Researcher: The target is rat protein S100-A1: MGSELETAMETLINVFHAHSGKEGDKYKLSKKELKDLLQTELSSFLDVQKDADAVDKIMKELDENGDGEVDFQEFVVLVAALTVACNNFFWENS

The starting nanobody, numbered sequentially along its chain, is: QVQLQESGGGLVQPGGSLRLSCAASGSIGILNVMGWYRQAPGKQREPVAISFSSRTTRYAEPVKGRFTISRDNAQNKVYLQMNSLKPEDTAVYYCWLFSILSGDESWGQGTQVTVSS

In silico complex, binder last:
């Protein structure tokens, strides 16, 4: 049994692969898989349903390699940026 | 670049209400946090209400239960409904936007809210 931080890392990895493993390249998120992930796992922080092109915009903002899919490294960048924002502005008075 | 324009400030008696509005324009990334800060004379600027999404908001303790933040993502607007206003709420209120991936902050020019008899 790992530490809480190690468990969090395993959970992050498992969440990614549960969505990326559904179709196509099992190690990258298609646009459809990314949309499903954002809607089910990060819905508190993103209003994906209210912006018709939200997923395209997110992919464009994350896109450093331009392949139209999101690999694990790009997913981690997104999660890290959200975590930093939450830490800076979400918990500053707790 | 992001431009923020506040409106709705003014003079109101204690117990009164005001609704602040802020319109964002320019190069607005989809991953952003919006909110309101305020600065009273002789004090540092402080957070008032912060919205990550329609589901995730935070309020400074002095305004909980009295102020409500909301967003209109289609129009890139954020609102602050201010009820049961007190003299200590007197301040310049600033619209604020934080770009999550770049780390950049954007500020409006501020709108004065004065609560006085």
């Amino acid at each position: 049994m790992g530490s809480e931080l190690e468990t969090a890392m395993e959970t992050l990895i498992n969440v990614f692969h549960a969505h990326s493993g559904k179709e196509g390249d099992k190690y990258k998120l298609s646009k459809k898989e990314l949309k499903d992930l954002l809607q089910t796992e990060l819905s508190s922080f993103l209003d994906v349903q209210k912006d018709a092109d939200a997923v395209d915009k997110i992919m464009k903002e994350l896109d450093e390699n331009g392949d139209g899919e999101v690999d694990f490294q790009e997913f981690v960048v997104l999660v890290a940026a959200l975590t930093v924002a939450c830490n800076n502005f979400f918990w500053e008075n707790s | 670049q992001v431009q923020l324009q506040e409106s709705g400030g003014g003079l109101v008696q204690p117990g009164g209400s005001l609704r602040l509005s802020c319109a964002a324009s320019g190069s607005i990334g989809i991953l952003n946090v919006m909110g309101w800060y305020r600065q009273a004379p002789g004090k540092q600027r402080e957070p008032v209400a912060i919205s990550f999404s329609s589901r995730t908001t935070r309020y400074a303790e002095p305004v909980k239960g009295r102020f409500t933040i909301s967003r209109d993502n289609a129009q890139n607007k954020v609102y602050l409904q201010m009820n049961s206003l007190k003299p200590e709420d007197t301040a310049v209120y600033y619209c604020w936007l934080f770009s999550i991936l770049s780390g950049d902050e954007s500020w409006g020019q501020g709108t004065q809210v004065t609560v006085s008899s």

Modeller: Nothing here is measured in a lab; the structures and the effects on binding are all computed predictions.

Researcher: In the binder's CDR2, T56 hydrogen-bonds to the backbone of target S44 and rests against F45 and F90. Characterise the predicted effect of T56A.

Modeller: Unfavourable: modelled binding suffers. Alanine keeps the F45 contact but loses F90 and the hydrogen bond, so threonine's hydroxyl and extra bulk probably both contribute.

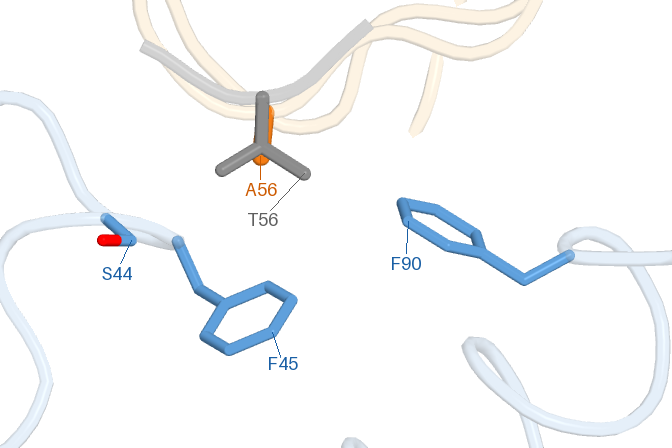
T56A with target S44, F45 and F90; in the close-ups the old side chain is gray, the new one orange and target residues blue. Dashes in these pictures mark polar contacts in a single prediction; a bond that most other predictions lack is treated as absent in the text.

Researcher: F98, in CDR3, lies against target A85 and F89. What does F98R do to predicted affinity?

Modeller: Reduces it. Arginine only grazes target V84, and binder I30 loses its contacts with K57, I58 and E61. A flexible, charged side chain seems a poor replacement for a ring on this nonpolar patch.

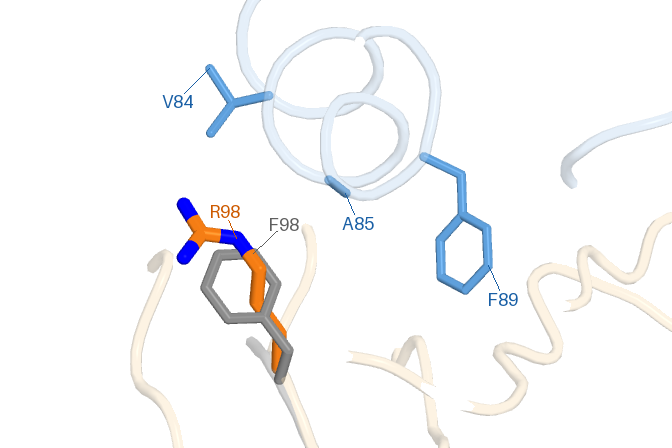
F98R with target V84, A85 and F89.

Researcher: I30, in CDR1, sits against target A54, K57 and I58, and its backbone hydrogen-bonds to E61. True or false: I30R makes a weaker binder in the prediction.

Modeller: True, far weaker. No reliable bound arrangement emerges, so I can't describe new contacts. Arginine may be unable to settle into a largely nonpolar site beside the target's positively charged K57.

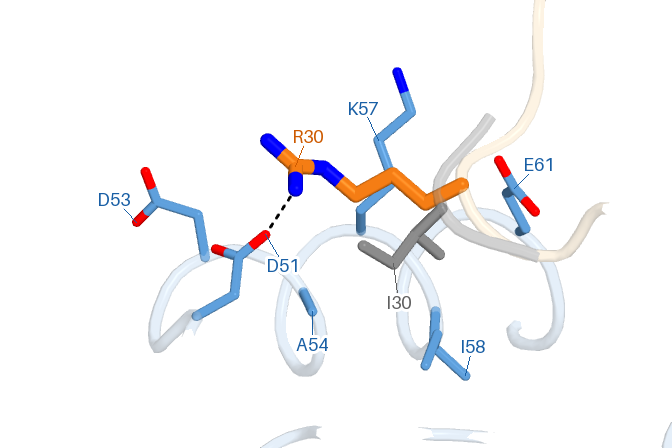
I30R with target D51, D53, A54, K57, I58 and E61.

Researcher: F52, in CDR2, touches target F45, A85, C86, F89 and F90. What's the predicted effect of F52A?

Modeller: Negative. Alanine reaches only F90, and the binder shifts. Its V33 and I50 gain contact with F90, but its S53 lets go of target S44 and F45. A methyl group is probably too small to fill this hydrophobic site.

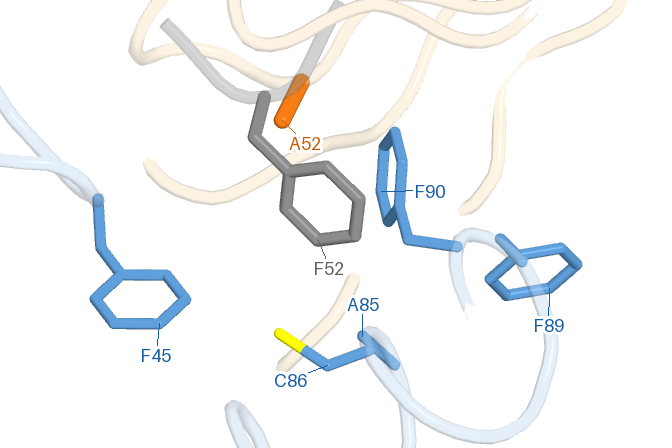
F52A with target F45, A85, C86, F89 and F90.

Researcher: Is predicted binding better after F52L, replacing that same ring, or not?

Modeller: Better, yes, and this mutant becomes the parent. Leucine holds target F45 and F90, while binder V33 and I50 also reach F90, though some contacts elsewhere go. My inference is that leucine spans the site yet leaves its neighbours more room than phenylalanine does.

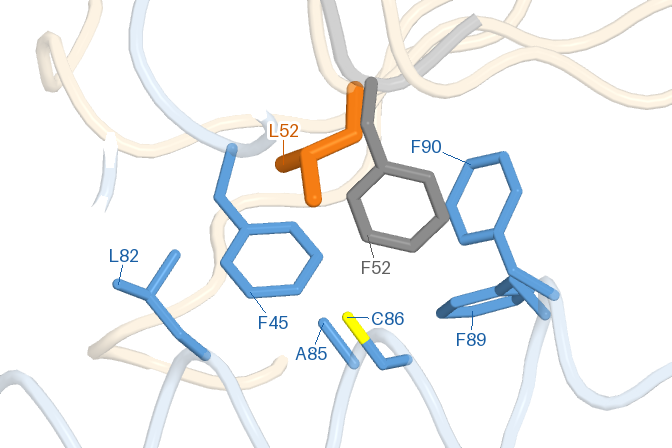
F52L with target F45, L82, A85, C86, F89 and F90.

Researcher: R55, in CDR2, hydrogen-bonds to target S43 and leans on S43 and S44. Characterise the predicted effect of R55E.

Modeller: Neutral: computed binding is about the same, and the parent stays. Glutamate hydrogen-bonds to S44 instead. Serine can partner either side chain, which may explain why reversing the charge matters so little.

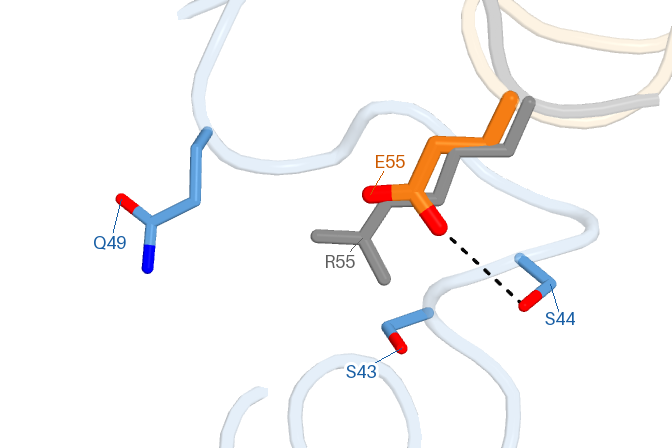
R55E with target S43, S44 and Q49.

Researcher: In this parent, binder F98 contacts target F89. What does F98L do to predicted affinity?

Modeller: Lowers it. Leucine loses F89 and only brushes A85. Taken with the arginine mutant, this suggests that nonpolar character alone is insufficient and that the ring's shape or reach matters.

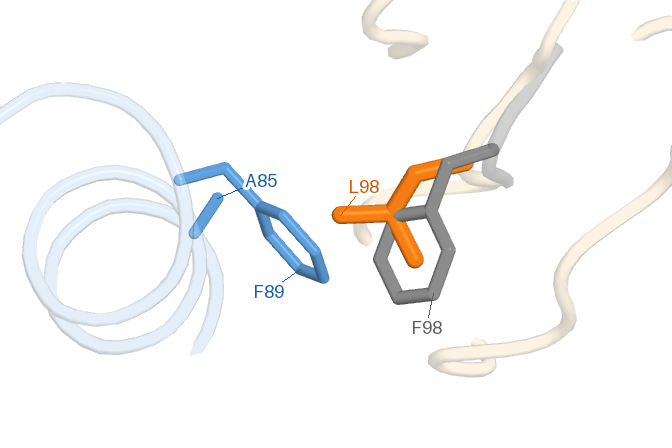
F98L with target A85 and F89.

Researcher: S53, in CDR2, hydrogen-bonds to the backbone of target S44 and touches F45. True or false: S53N weakens predicted binding.

Modeller: True, and by a lot. Asparagine touches S44 and F45 without making the hydrogen bond. The binder shifts, and its I30 loses the backbone bond to target E61. The amide is probably too large for a spot so close to the target's main chain.

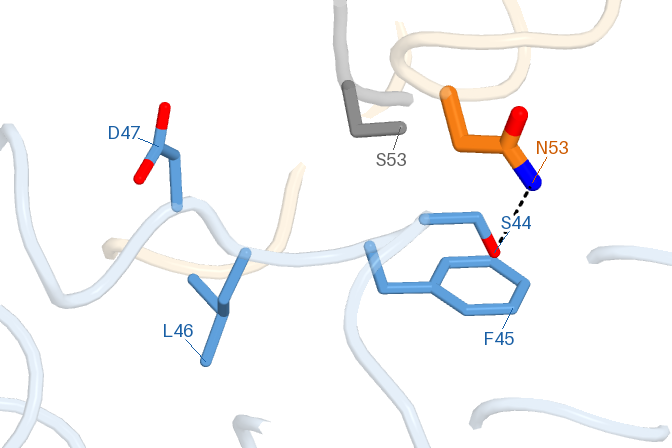
S53N with target S44, F45, L46 and D47.

Researcher: Next door, binder S54 hydrogen-bonds to target D47 through both backbone and side chain. What's the predicted effect of S54N?

Modeller: Negative. Only the backbone bond survives. Asparagine can donate hydrogen bonds too, but serine's short hydroxyl appears better placed for this carboxylate.

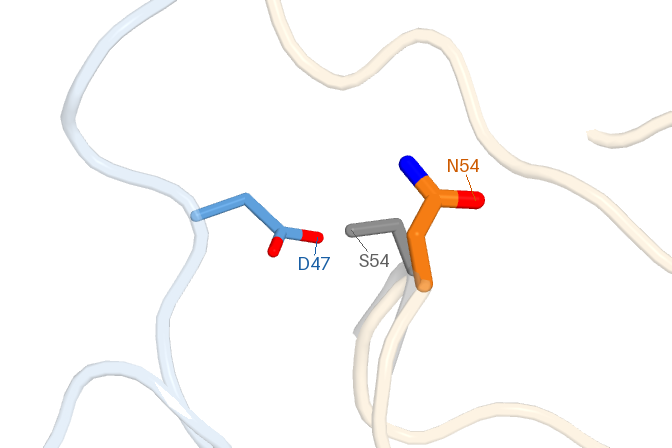
S54N with target D47.

Researcher: Back at binder S53, with its bond to target S44 and contact with F45, is predicted binding better after S53P, or not?

Modeller: No, it's far worse, and the complex can't be placed with confidence. Proline has no hydroxyl and restricts the backbone, so it may both remove the bond and distort CDR2.

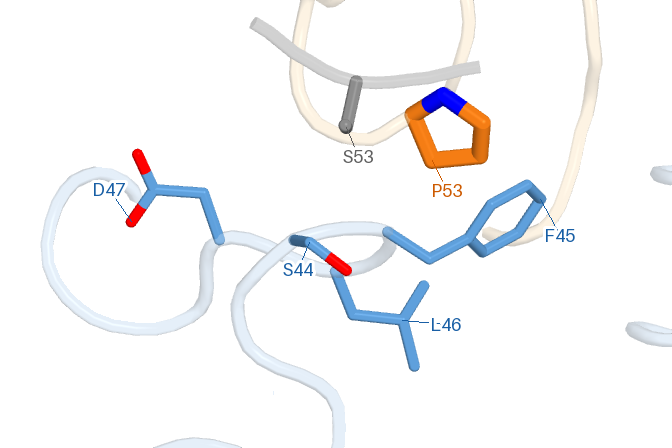
S53P with target S44, F45, L46 and D47.

Researcher: The parent's L52 lies against target F45 and F90. Characterise the predicted effect of L52V.

Modeller: Strongly unfavourable: modelled binding suffers badly. Valine keeps F90 but misses F45. Binder V33 also loses F90, and binder R58 loses its bond to the backbone of F89. Like alanine, valine seems too short to span the site.

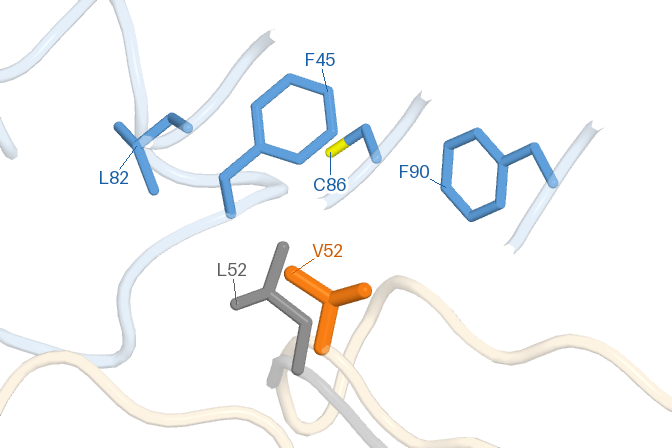
L52V with target F45, L82, C86 and F90.

Researcher: S51, in CDR2, makes only glancing contact with target F90. What does S51V do to predicted affinity?

Modeller: Cuts it sharply. Valine has no consistent target contact, and binder S53 loses S44 and F45, which binder S54 picks up. The effect is probably indirect, with a branched side chain altering how the loop sits.

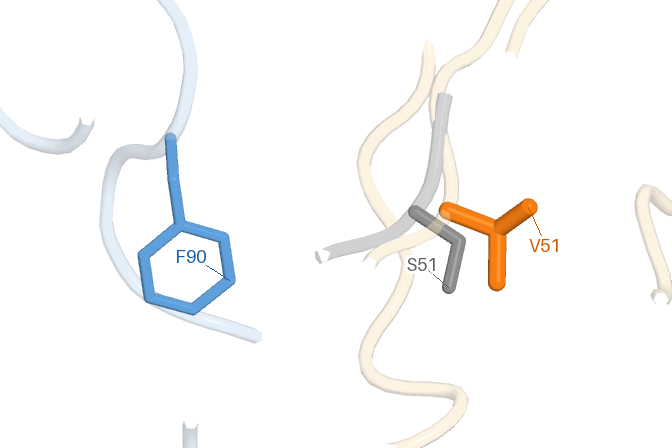
S51V with target F90.

Researcher: L52I replaces the binder leucine touching target F45 and F90 with its isomer. True or false: predicted binding gets weaker.

Modeller: True. Isoleucine contacts C86 in place of those rings, and binder V33 and I50 both lose F90. Since the size is unchanged, shape is the likely cause: isoleucine, like valine, branches right next to the backbone.

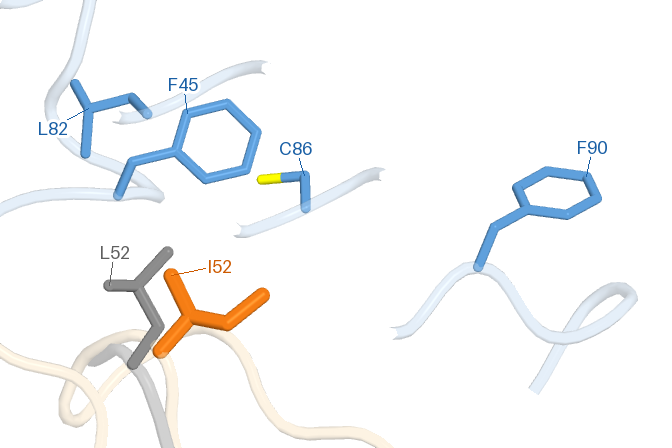
L52I with target F45, L82, C86 and F90.

Researcher: R58, in CDR2, hydrogen-bonds to the backbones of target F89 and S94 and rests on F90 and S94. What's the predicted effect of R58F?

Modeller: Negative. The ring touches F89 and N93 but cannot make those bonds, and binder V33, I50 and L52 all lose F90. Arginine may act as a polar tether that keeps this end of the target in place.

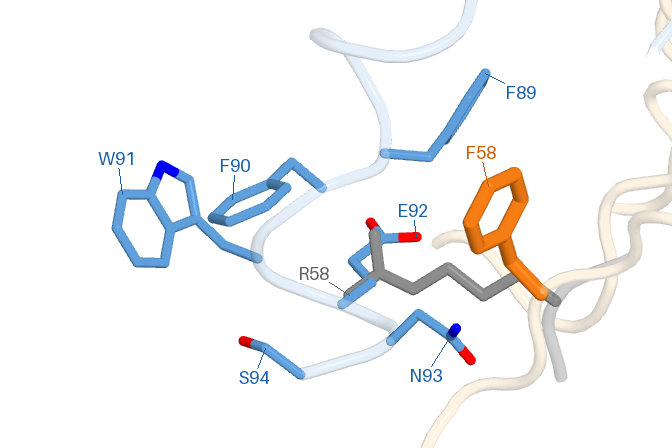
R58F with target F89, F90, W91, E92, N93 and S94.

Researcher: I50, also in CDR2, sits against target F89 and F90. Is predicted binding better after I50T, or not?

Modeller: Not better; it's essentially unchanged, so the parent keeps I50. Threonine still touches F90 and hydrogen-bonds to the backbone of F89, while binder R58 loses its own bond to that backbone. The gains and losses may simply cancel.

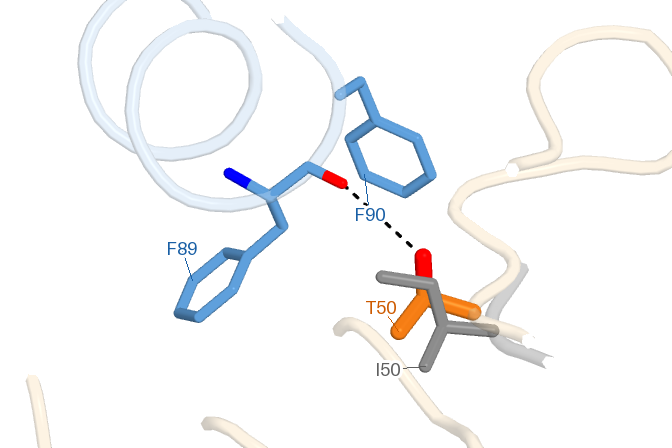
I50T with target F89 and F90.

Researcher: G29, in CDR1, just brushes target E61. Characterise the predicted effect of G29S.

Modeller: Favourable: computed binding improves, and this is the new parent. Serine hydrogen-bonds to E61, while binder L52 gains target L82 and binder T56 gains F45. A hydroxyl suits the carboxylate, and replacing glycine may also steady the loop.

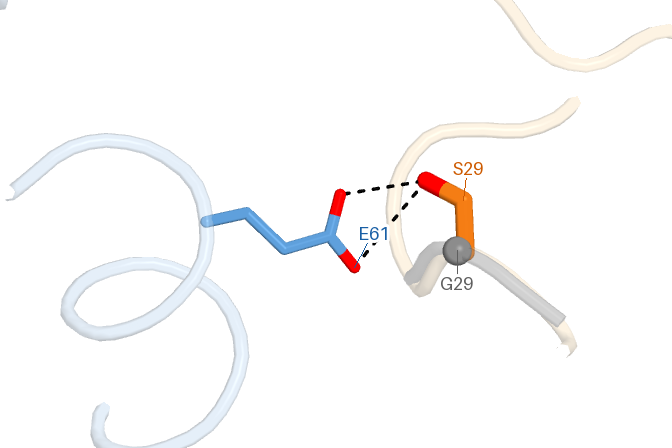
G29S with target E61.

Researcher: V33, in CDR1, touches target F90. What does V33L do to predicted affinity?

Modeller: Reduces it. Leucine reaches both F89 and F90, but binder I50 loses F89, and CDR1 rearranges, with I30 losing target K57 and its bond to E61. The extra bulk seems to win its contact at the neighbours' expense.

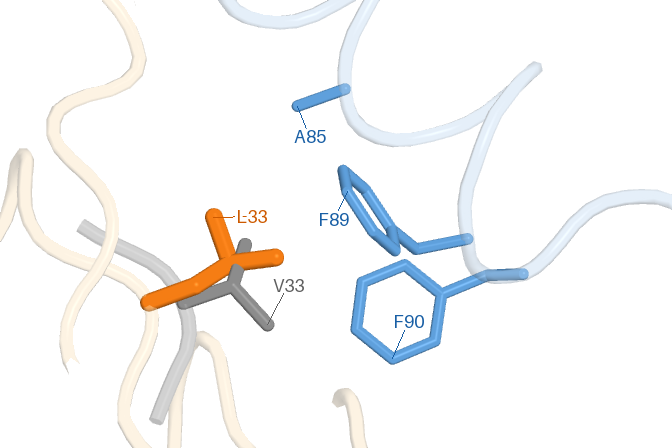
V33L with target A85, F89 and F90.

Researcher: I28, in CDR1, has only marginal contact with target E61. True or false: I28S makes a weaker binder in the prediction.

Modeller: False, it's predicted to be stronger, and it becomes the parent. Serine itself only skims target K57. Binder L31 gains I58 and E61, and the backbone of framework N73 bonds to K57, though binder I30 and R58 lose their bonds to E61 and S94, respectively. Serine's own contacts don't explain the gain; shedding a little-used hydrophobic side chain may let CDR1 settle differently.

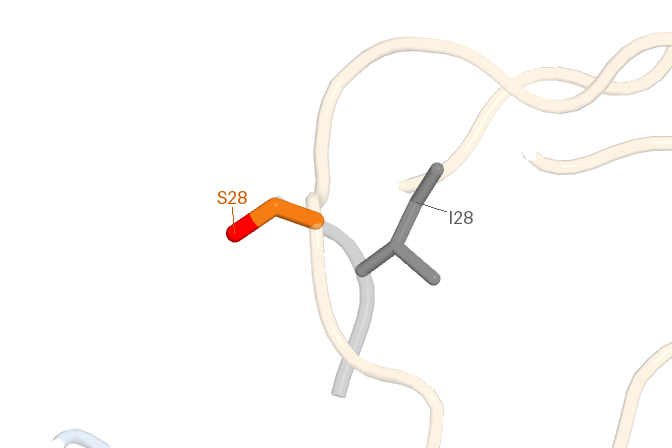
I28S, with the old binder laid onto the new pose and no target residue close enough to be drawn.

Researcher: Binder S51 still only grazes target F90. What's the predicted effect of S51D?

Modeller: Negative, strongly so. Aspartate also just grazes F90, but binder S54 loses its backbone bond to target D47, S53 loses F45 and L31 loses E61. As with valine, the disruption shows up elsewhere, suggesting that this serine supports the shape of CDR2.

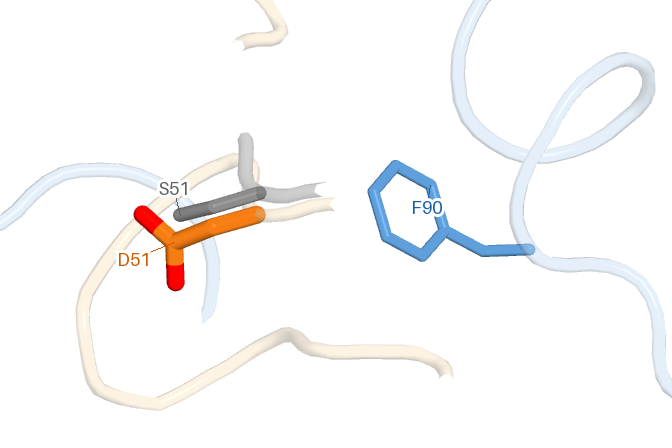
S51D with target F90.

Researcher: Which design comes out best overall?

Modeller: The one carrying F52L, G29S and I28S. It is predicted to bind far better than the starting nanobody, with a confidently modelled interface. Its sequence is: QVQLQESGGGLVQPGGSLRLSCAASGSSSILNVMGWYRQAPGKQREPVAISLSSRTTRYAEPVKGRFTISRDNAQNKVYLQMNSLKPEDTAVYYCWLFSILSGDESWGQGTQVTVSS

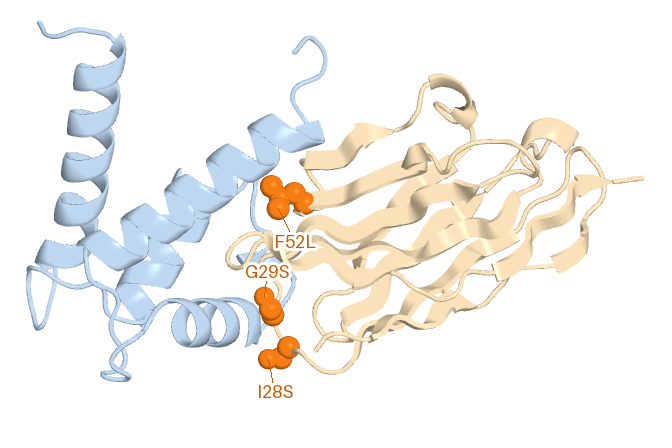
The whole final complex, with the target pale blue, the binder pale orange and side chains that differ from the start as orange spheres.

Researcher: So what does this target want from a binder?

Modeller: The predictions favour well-fitted nonpolar side chains around the target's F45, F89 and F90. That means leucine at binder position 52, valine rather than leucine at 33, and an aromatic ring at 98. Binder I30 and L31 cover the nonpolar surface around target I58, and arginine at 30 is strongly disfavoured. W96 and I100 in CDR3 also meet hydrophobic target residues, but they, like L31, are never varied.

Around that core, the predictions favour precisely placed hydrogen bonds: binder S53 and T56 to the backbone of target S44, S54 to D47, S29 to E61, and R58 to the backbone of F89. Serine is also preferred at binder positions 28 and 51, despite little direct contact. There is some latitude at 50, which accepts threonine, and at 55, which accepts glutamate.

The substitutions to avoid, by these predictions, are short or beta-branched residues at 52, valine or aspartate at 51, asparagine or proline at 53, and those that remove a side-chain hydrogen bond at 54, 56 or 58.